# Editing a minibinder against an ADP-ribose pyrophosphatase

The starting design is a 92-residue minibinder that lays its second and third helices against ADP-ribose pyrophosphatase from Piscirickettsia salmonis. All structures and binding effects here come from a prediction model, and none has been measured.

Target sequence: MPLVYDPHEKLVVLLEQFRAGAINDTQTPWLFEIIAGLIEAGENNENVARREIHEEAGLTNIKNLHLIQSFYTSPGSSSEHVYLFAATAKLKGQTKEAIYGLDSEQEDIKRHIISFNDCFKLLQQGAIRNSIAIIAIQWLQQQVYLNRL

Starting binder: HRSLEGLSPSDRRLVLLEREFDRALRRVAERPDPKEAKERRFDVAKESWRRVYASGFSPEQRQEFYAVHQEVGVRYRRQVKENAAARKAAAQ

Predicted starting complex, target first:
Amino acid sequence: MPLVYDPHEKLVVLLEQFRAGAINDTQTPWLFEIIAGLIEAGENNENVARREIHEEAGLTNIKNLHLIQSFYTSPGSSSEHVYLFAATAKLKGQTKEAIYGLDSEQEDIKRHIISFNDCFKLLQQGAIRNSIAIIAIQWLQQQVYLNRL
Amino acid sequence: HRSLEGLSPSDRRLVLLEREFDRALRRVAERPDPKEAKERRFDVAKESWRRVYASGFSPEQRQEFYAVHQEVGVRYRRQVKENAAARKAAAQ
Repeated sequence: MPLVYDPHEKLVVLLEQFRAGAINDTQTPWLFEIIAGLIEAGENNENVARREIHEEAGLTNIKNLHLIQSFYTSPGSSSEHVYLFAATAKLKGQTKEAIYGLDSEQEDIKRHIISFNDCFKLLQQGAIRNSIAIIAIQWLQQQVYLNRL
Repeated sequence: HRSLEGLSPSDRRLVLLEREFDRALRRVAERPDPKEAKERRFDVAKESWRRVYASGFSPEQRQEFYAVHQEVGVRYRRQVKENAAARKAAAQ
């Protein structure tokens, strides 16, 4: 699962999509997330991440890609395991909002390209409600704070 | 569409919202530009769910709207395919 950002323009990619698991939530079933996808047998994690970035966000020129962390989401009830990547790209000149996702899967994904400051504001306001997205955005915020970008 | 006859005020509001959602997506399916239609489809679905939340529906009623959301989505994709075929035939 890649967090895609531009360290020079200070822009980050988020996805917005409907989540059936959140239909009884108090706010909205439309969640802000990072790019995600399933690992197929025989694929390496970096190739999966590059494919996901292209399919879900329409981006192809990834400059740097590295593993942040791997972890289980809920090991007491599921075997789901995440590989969280940092991915850098040139985002200047990209459309700020565009719809992606496969029509055959009934999935519409709104890609957002937003500033770091607006992204961190969403986090502070509790508008990011996917745990993996929270971890990823907190990692980015820490890199900014520590001047590691 | 199910009948409004004999429904509680809350169930009546739900059915009317379902009909509005279905109607809105049918209009989107008539748009010739696939990119514009996809953007509009996203906006229609998101606005409809905002109204579901603003209306204070029960978990059971939200589950019903979700089932309608899925059903209307299937009909939408079929309609888009049929409209594209009709335009192709008319151009010949």

Helix 2 supplies most of the interface. Its F42, A45 and W49 gather around the target's W30, while K38, R41, D43 and K46 form salt bridges nearby and Y53 meets the target loop from A22 to P29. From helix 3, R62 reaches the same loop, Y66 and H69 lie against the target's F18, and R77 touches its Q106.

## K to G at position 46

The first mutant, K to G at position 46 in helix 2, is predicted to impair binding. The lysine forms a salt bridge with the target's E16 and rests against W30, which glycine only grazes. The binder's D43 also loses its bridge to K110, and its W49 loses contact with W30. Glycine's tendency to loosen helices may add to the cost.

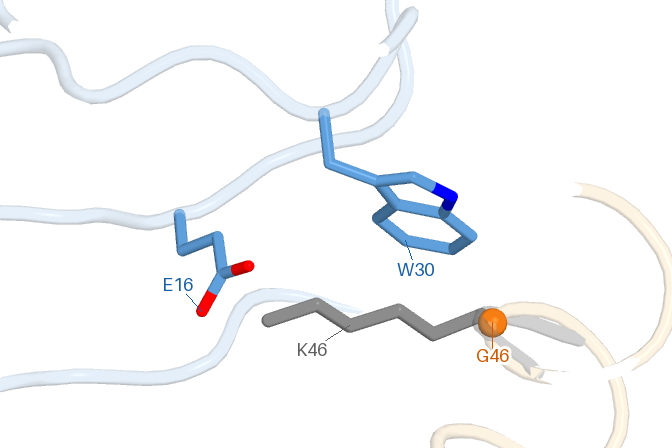
K to G at position 46 beside E16 and W30, with the old side chain in gray, the new residue in orange and target residues in blue. Here and below, any dashes link polar atoms that lie close in one sampled model; the discussion ignores those that don't recur across predictions.

## R to Y at position 77

Changing R to Y at position 77 in helix 3 leaves predicted binding about the same. The side chain gives up the target's Q106 and settles against D103 and S104, apparently an even trade. The starting design stays in place.

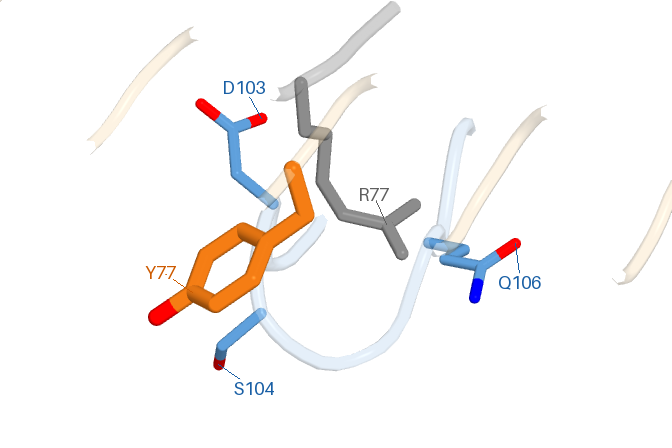
R to Y at position 77, with the target's D103, S104 and Q106.

## Y to F at position 53

With Y to F at position 53 in helix 2, the binder is more likely to bind, by the model. Removing the hydroxyl costs hydrogen bonds to the target backbone at A22, I23 and D25. The ring, however, still lies along D25 through P29 and now also against I23, while the binder's R62 gains contact with N24.

A buried hydroxyl must make up for the water it sheds, so a plain ring may suit this loop better. This mutant becomes the best design so far.

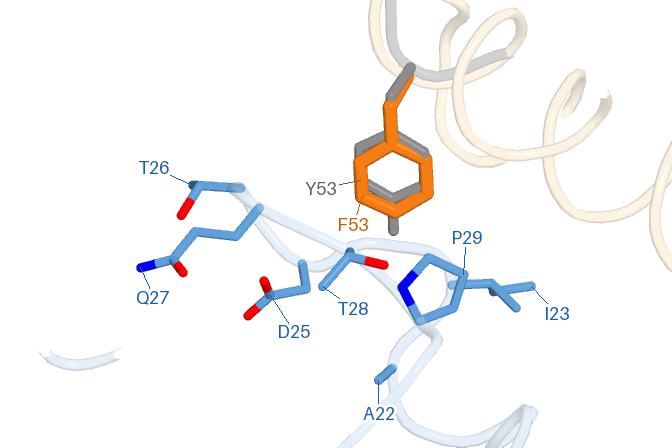
Y to F at position 53, with the target's A22, I23 and D25 through P29.

## R to Y at position 77, alongside F53

On this new background, R to Y at position 77 makes no real difference to predicted binding. Arginine here touches and hydrogen-bonds to the target's Q106, whereas tyrosine leans on D103. The exchange again looks even, and the edit is set aside.

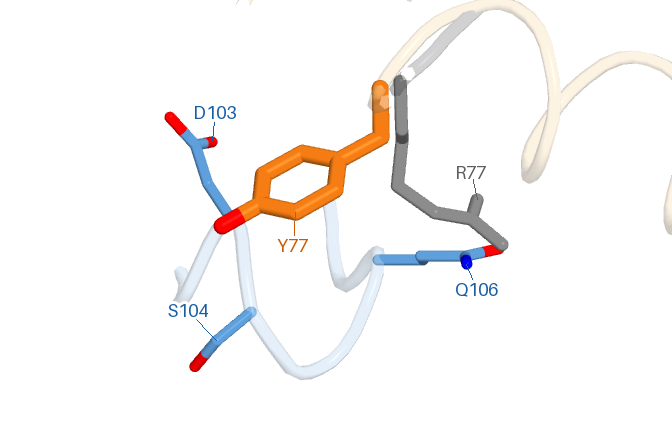
R to Y at position 77, shown near the target's D103, S104 and Q106.

## F to Y at position 42

The model finds F to Y at position 42 about as likely to bind as the best design so far. This helix 2 ring sits among the target's E16, W30, I99, D108 and K110. Tyrosine stays in that pocket, touches I109 and hydrogen-bonds to E16, including its backbone. Those bonds may only repay the cost of burying the hydroxyl. F42 stays.

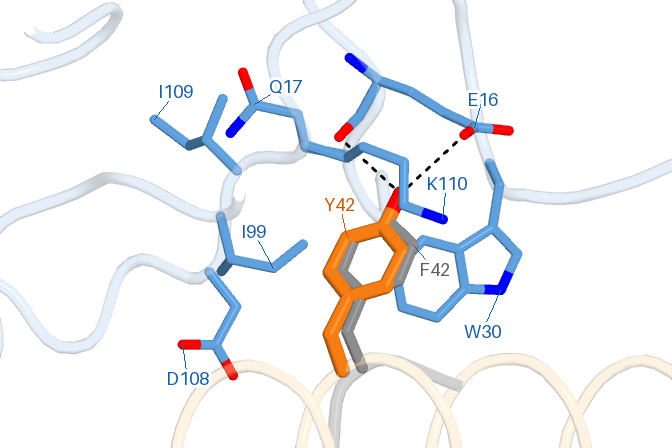
F to Y at position 42, with the target's E16, Q17, W30, I99 and D108 through K110.

## R to Y at position 62

Swapping R to Y at position 62 in helix 3 is predicted to impair binding. Arginine hydrogen-bonds to the target backbone at I23 and D25 and rests against N24. Tyrosine merely brushes I23 and N24, probably because a rigid ring cannot imitate arginine's flexible reach and several donor groups. Although the binder's Y66 gains contact with I23, the edit is dropped.

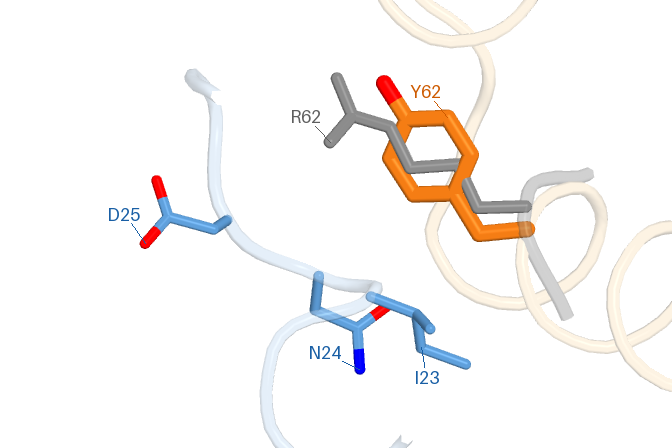
R to Y at position 62, with the target's I23, N24 and D25.

## K to E at position 46 and R to N at position 62

Together, K to E at position 46 and R to N at position 62 make the binder less likely to bind, by the model. E46 still touches the target's W30 but puts a negative charge beside E16, replacing a salt bridge. N62 keeps the backbone bond to I23 and bonds to N24, but loses D25. Either edit could be responsible, and neither is kept.

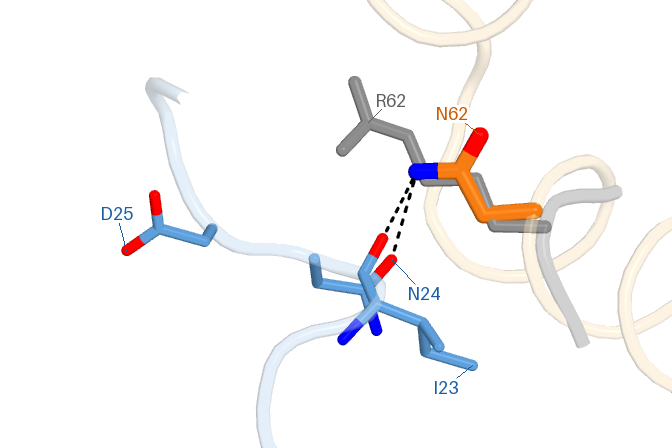
R to N at position 62, one of the paired edits, with the target's I23, N24 and D25.

## A to L at position 45

The edit A to L at position 45 in helix 2 is predicted to improve binding. Alanine reaches only the target's W30, while leucine spans W30 and D108. The larger nonpolar side chain plausibly fills spare room beside the tryptophan, and it suits a helix well. The best design so far now carries L45 and F53.

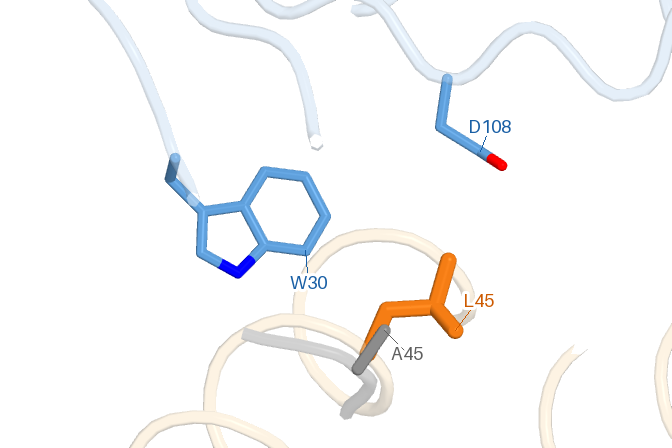
A to L at position 45, with the target's W30 and D108.

## F to D at position 42

Predicted binding is greatly impaired by F to D at position 42. Aspartate keeps the target's I99 and forms a salt bridge with K110, but abandons E16, W30, D108 and I109. Nearby, the binder's K38 loses its backbone bond to G101, E39 leaves I99, and L45 leaves D108.

A small charged group seems unable to replace a ring that fills the pocket, particularly with acidic target residues close by. The edit is discarded.

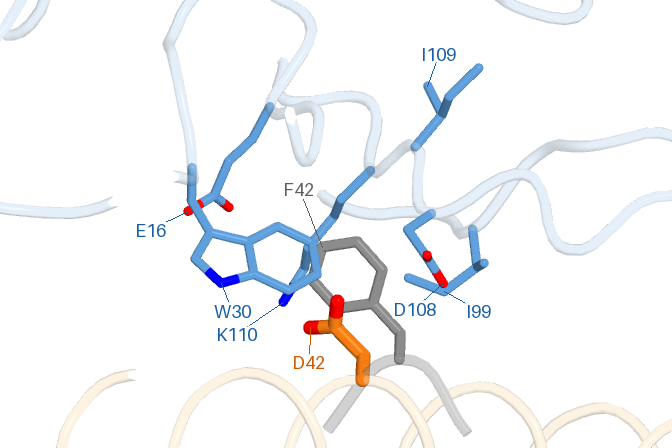
F to D at position 42, with the target's E16, W30, I99 and D108 through K110.

## E to R at position 39

Reversing a helix 2 charge, E to R at position 39, leaves the binding prediction essentially unchanged. Both side chains rest against the target's I99, suggesting that this contact uses their carbon stems more than their charged tips. E39 remains.

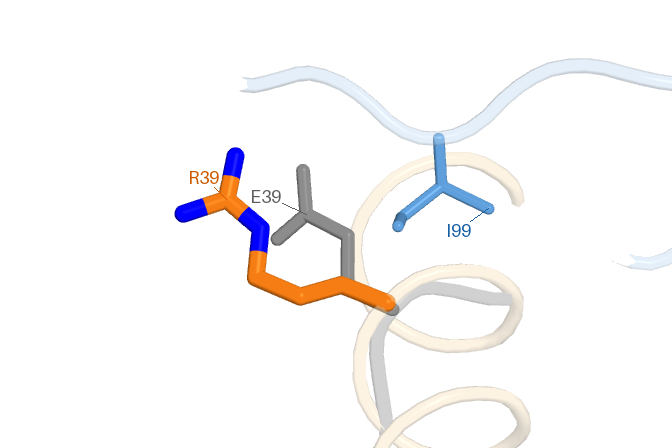
E to R at position 39, with the target's I99.

## Q to M at position 70

Q to M at position 70 in helix 3 neither improves nor impairs predicted binding appreciably. Methionine sits against the target's Q106, which glutamine only skims. A closer nonpolar contact with this polar residue may be worth little, and the edit is not adopted.

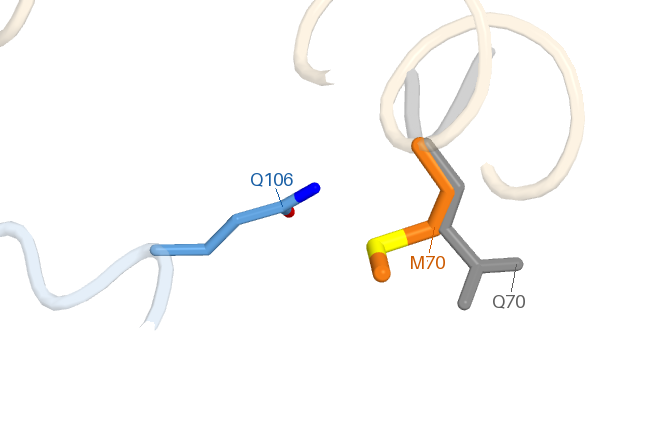
Q to M at position 70, with the target's Q106.

## K to R at position 46 and R to P at position 62

The mutant combining K to R at position 46 with R to P at position 62 is far less likely to bind, by the model. R46 preserves the salt bridge to the target's E16 and the contact with W30, but approaches the positively charged K110. P62 loses the backbone hydrogen bonds to I23 and D25 and could strain helix 3. Proline is the likelier culprit on chemical grounds, though neither edit is tested alone. Both are dropped.

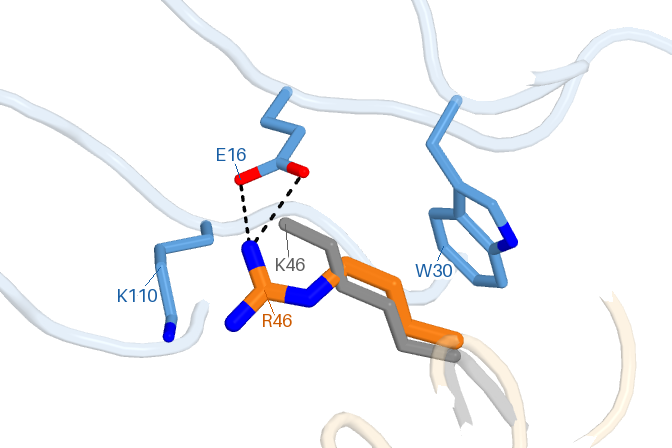
K to R at position 46, one of the paired edits, with the target's E16, W30 and K110.

## R to I at position 62

On its own, R to I at position 62 is predicted to impair binding. Isoleucine contacts the target's I23, but its side chain cannot hydrogen-bond to the loop, and the binder's F42 also loses touch with I109. Every replacement tried at 62 forfeits the bond to D25, which suggests that arginine's polar reach matters. R62 stays.

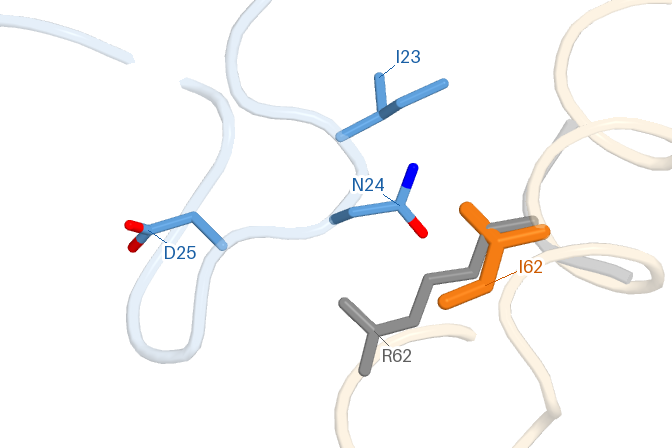
R to I at position 62, with the target's I23, N24 and D25.

## F to W at position 42 and R to Y at position 77

Pairing F to W at position 42 with R to Y at position 77 is predicted to improve binding. W42 meets the same target residues as phenylalanine, so the contacts alone don't explain the gain, though a larger ring may fill the pocket more fully. Y77 trades Q106 for D103 and S104.

Y77 alone makes little difference on earlier backgrounds, which points toward W42, but tryptophan is never tested separately and the edits may cooperate. Both enter the best design so far.

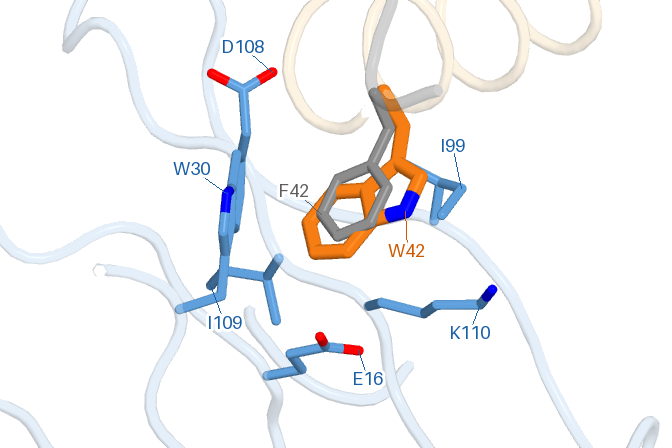
F to W at position 42, one of the paired edits, with the target's E16, W30, I99 and D108 through K110.

## E to A at position 64

With E to A at position 64 in helix 3, predicted binding holds about level. Neither residue makes lasting contact with the target, so there is presumably little to gain or lose. E64 is retained.

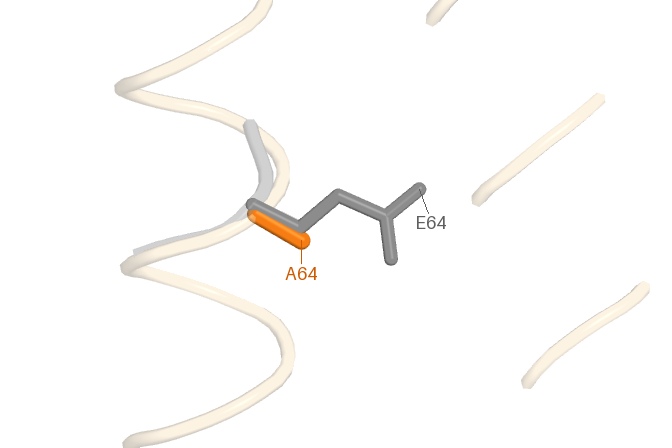
E to A at position 64, with no target residue near enough to draw.

## The resulting design

The best design overall carries W42, L45, F53 and Y77. By the model, it is far more likely to bind than the starting design, and its interface is predicted with confidence.

Final binder: HRSLEGLSPSDRRLVLLEREFDRALRRVAERPDPKEAKERRWDVLKESWRRVFASGFSPEQRQEFYAVHQEVGVRYYRQVKENAAARKAAAQ

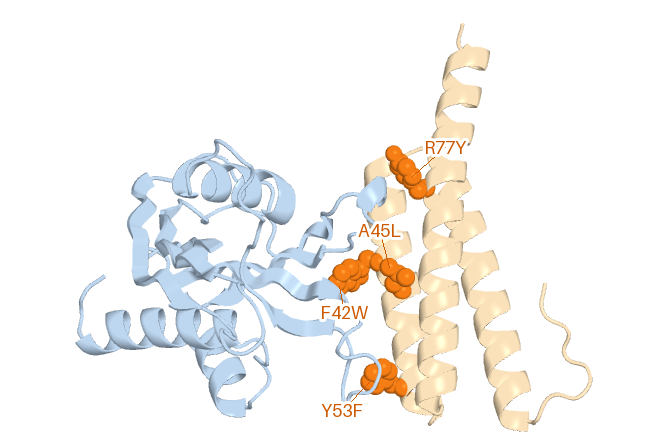
The final complex, with the target in pale blue, the binder in pale orange and the changed side chains as orange spheres.

## What this target wants from a binder

The predictions favor a bulky, largely nonpolar face on helix 2. That means an aromatic ring at binder position 42 between the target's W30 and I99, leucine at 45 beside W30, and phenylalanine at 53 along the loop from I23 to P29. The binder's W49, Y66 and H69 cover the target's F18, though no edit tests them.

Around that face, the model favors long, positively charged side chains: K46 paired with the target's E16, and R62 bonded to the backbone of I23 and D25. The binder's K38 and R41, also untested, pair with D103 and D108. Positions 39, 64, 70 and 77 tolerate the edits tried.

The predictions argue against a small acidic residue at 42, glycine at 46, and tyrosine or isoleucine at 62. Glutamate at 46 and proline at 62 also look risky, although each appears only alongside another edit.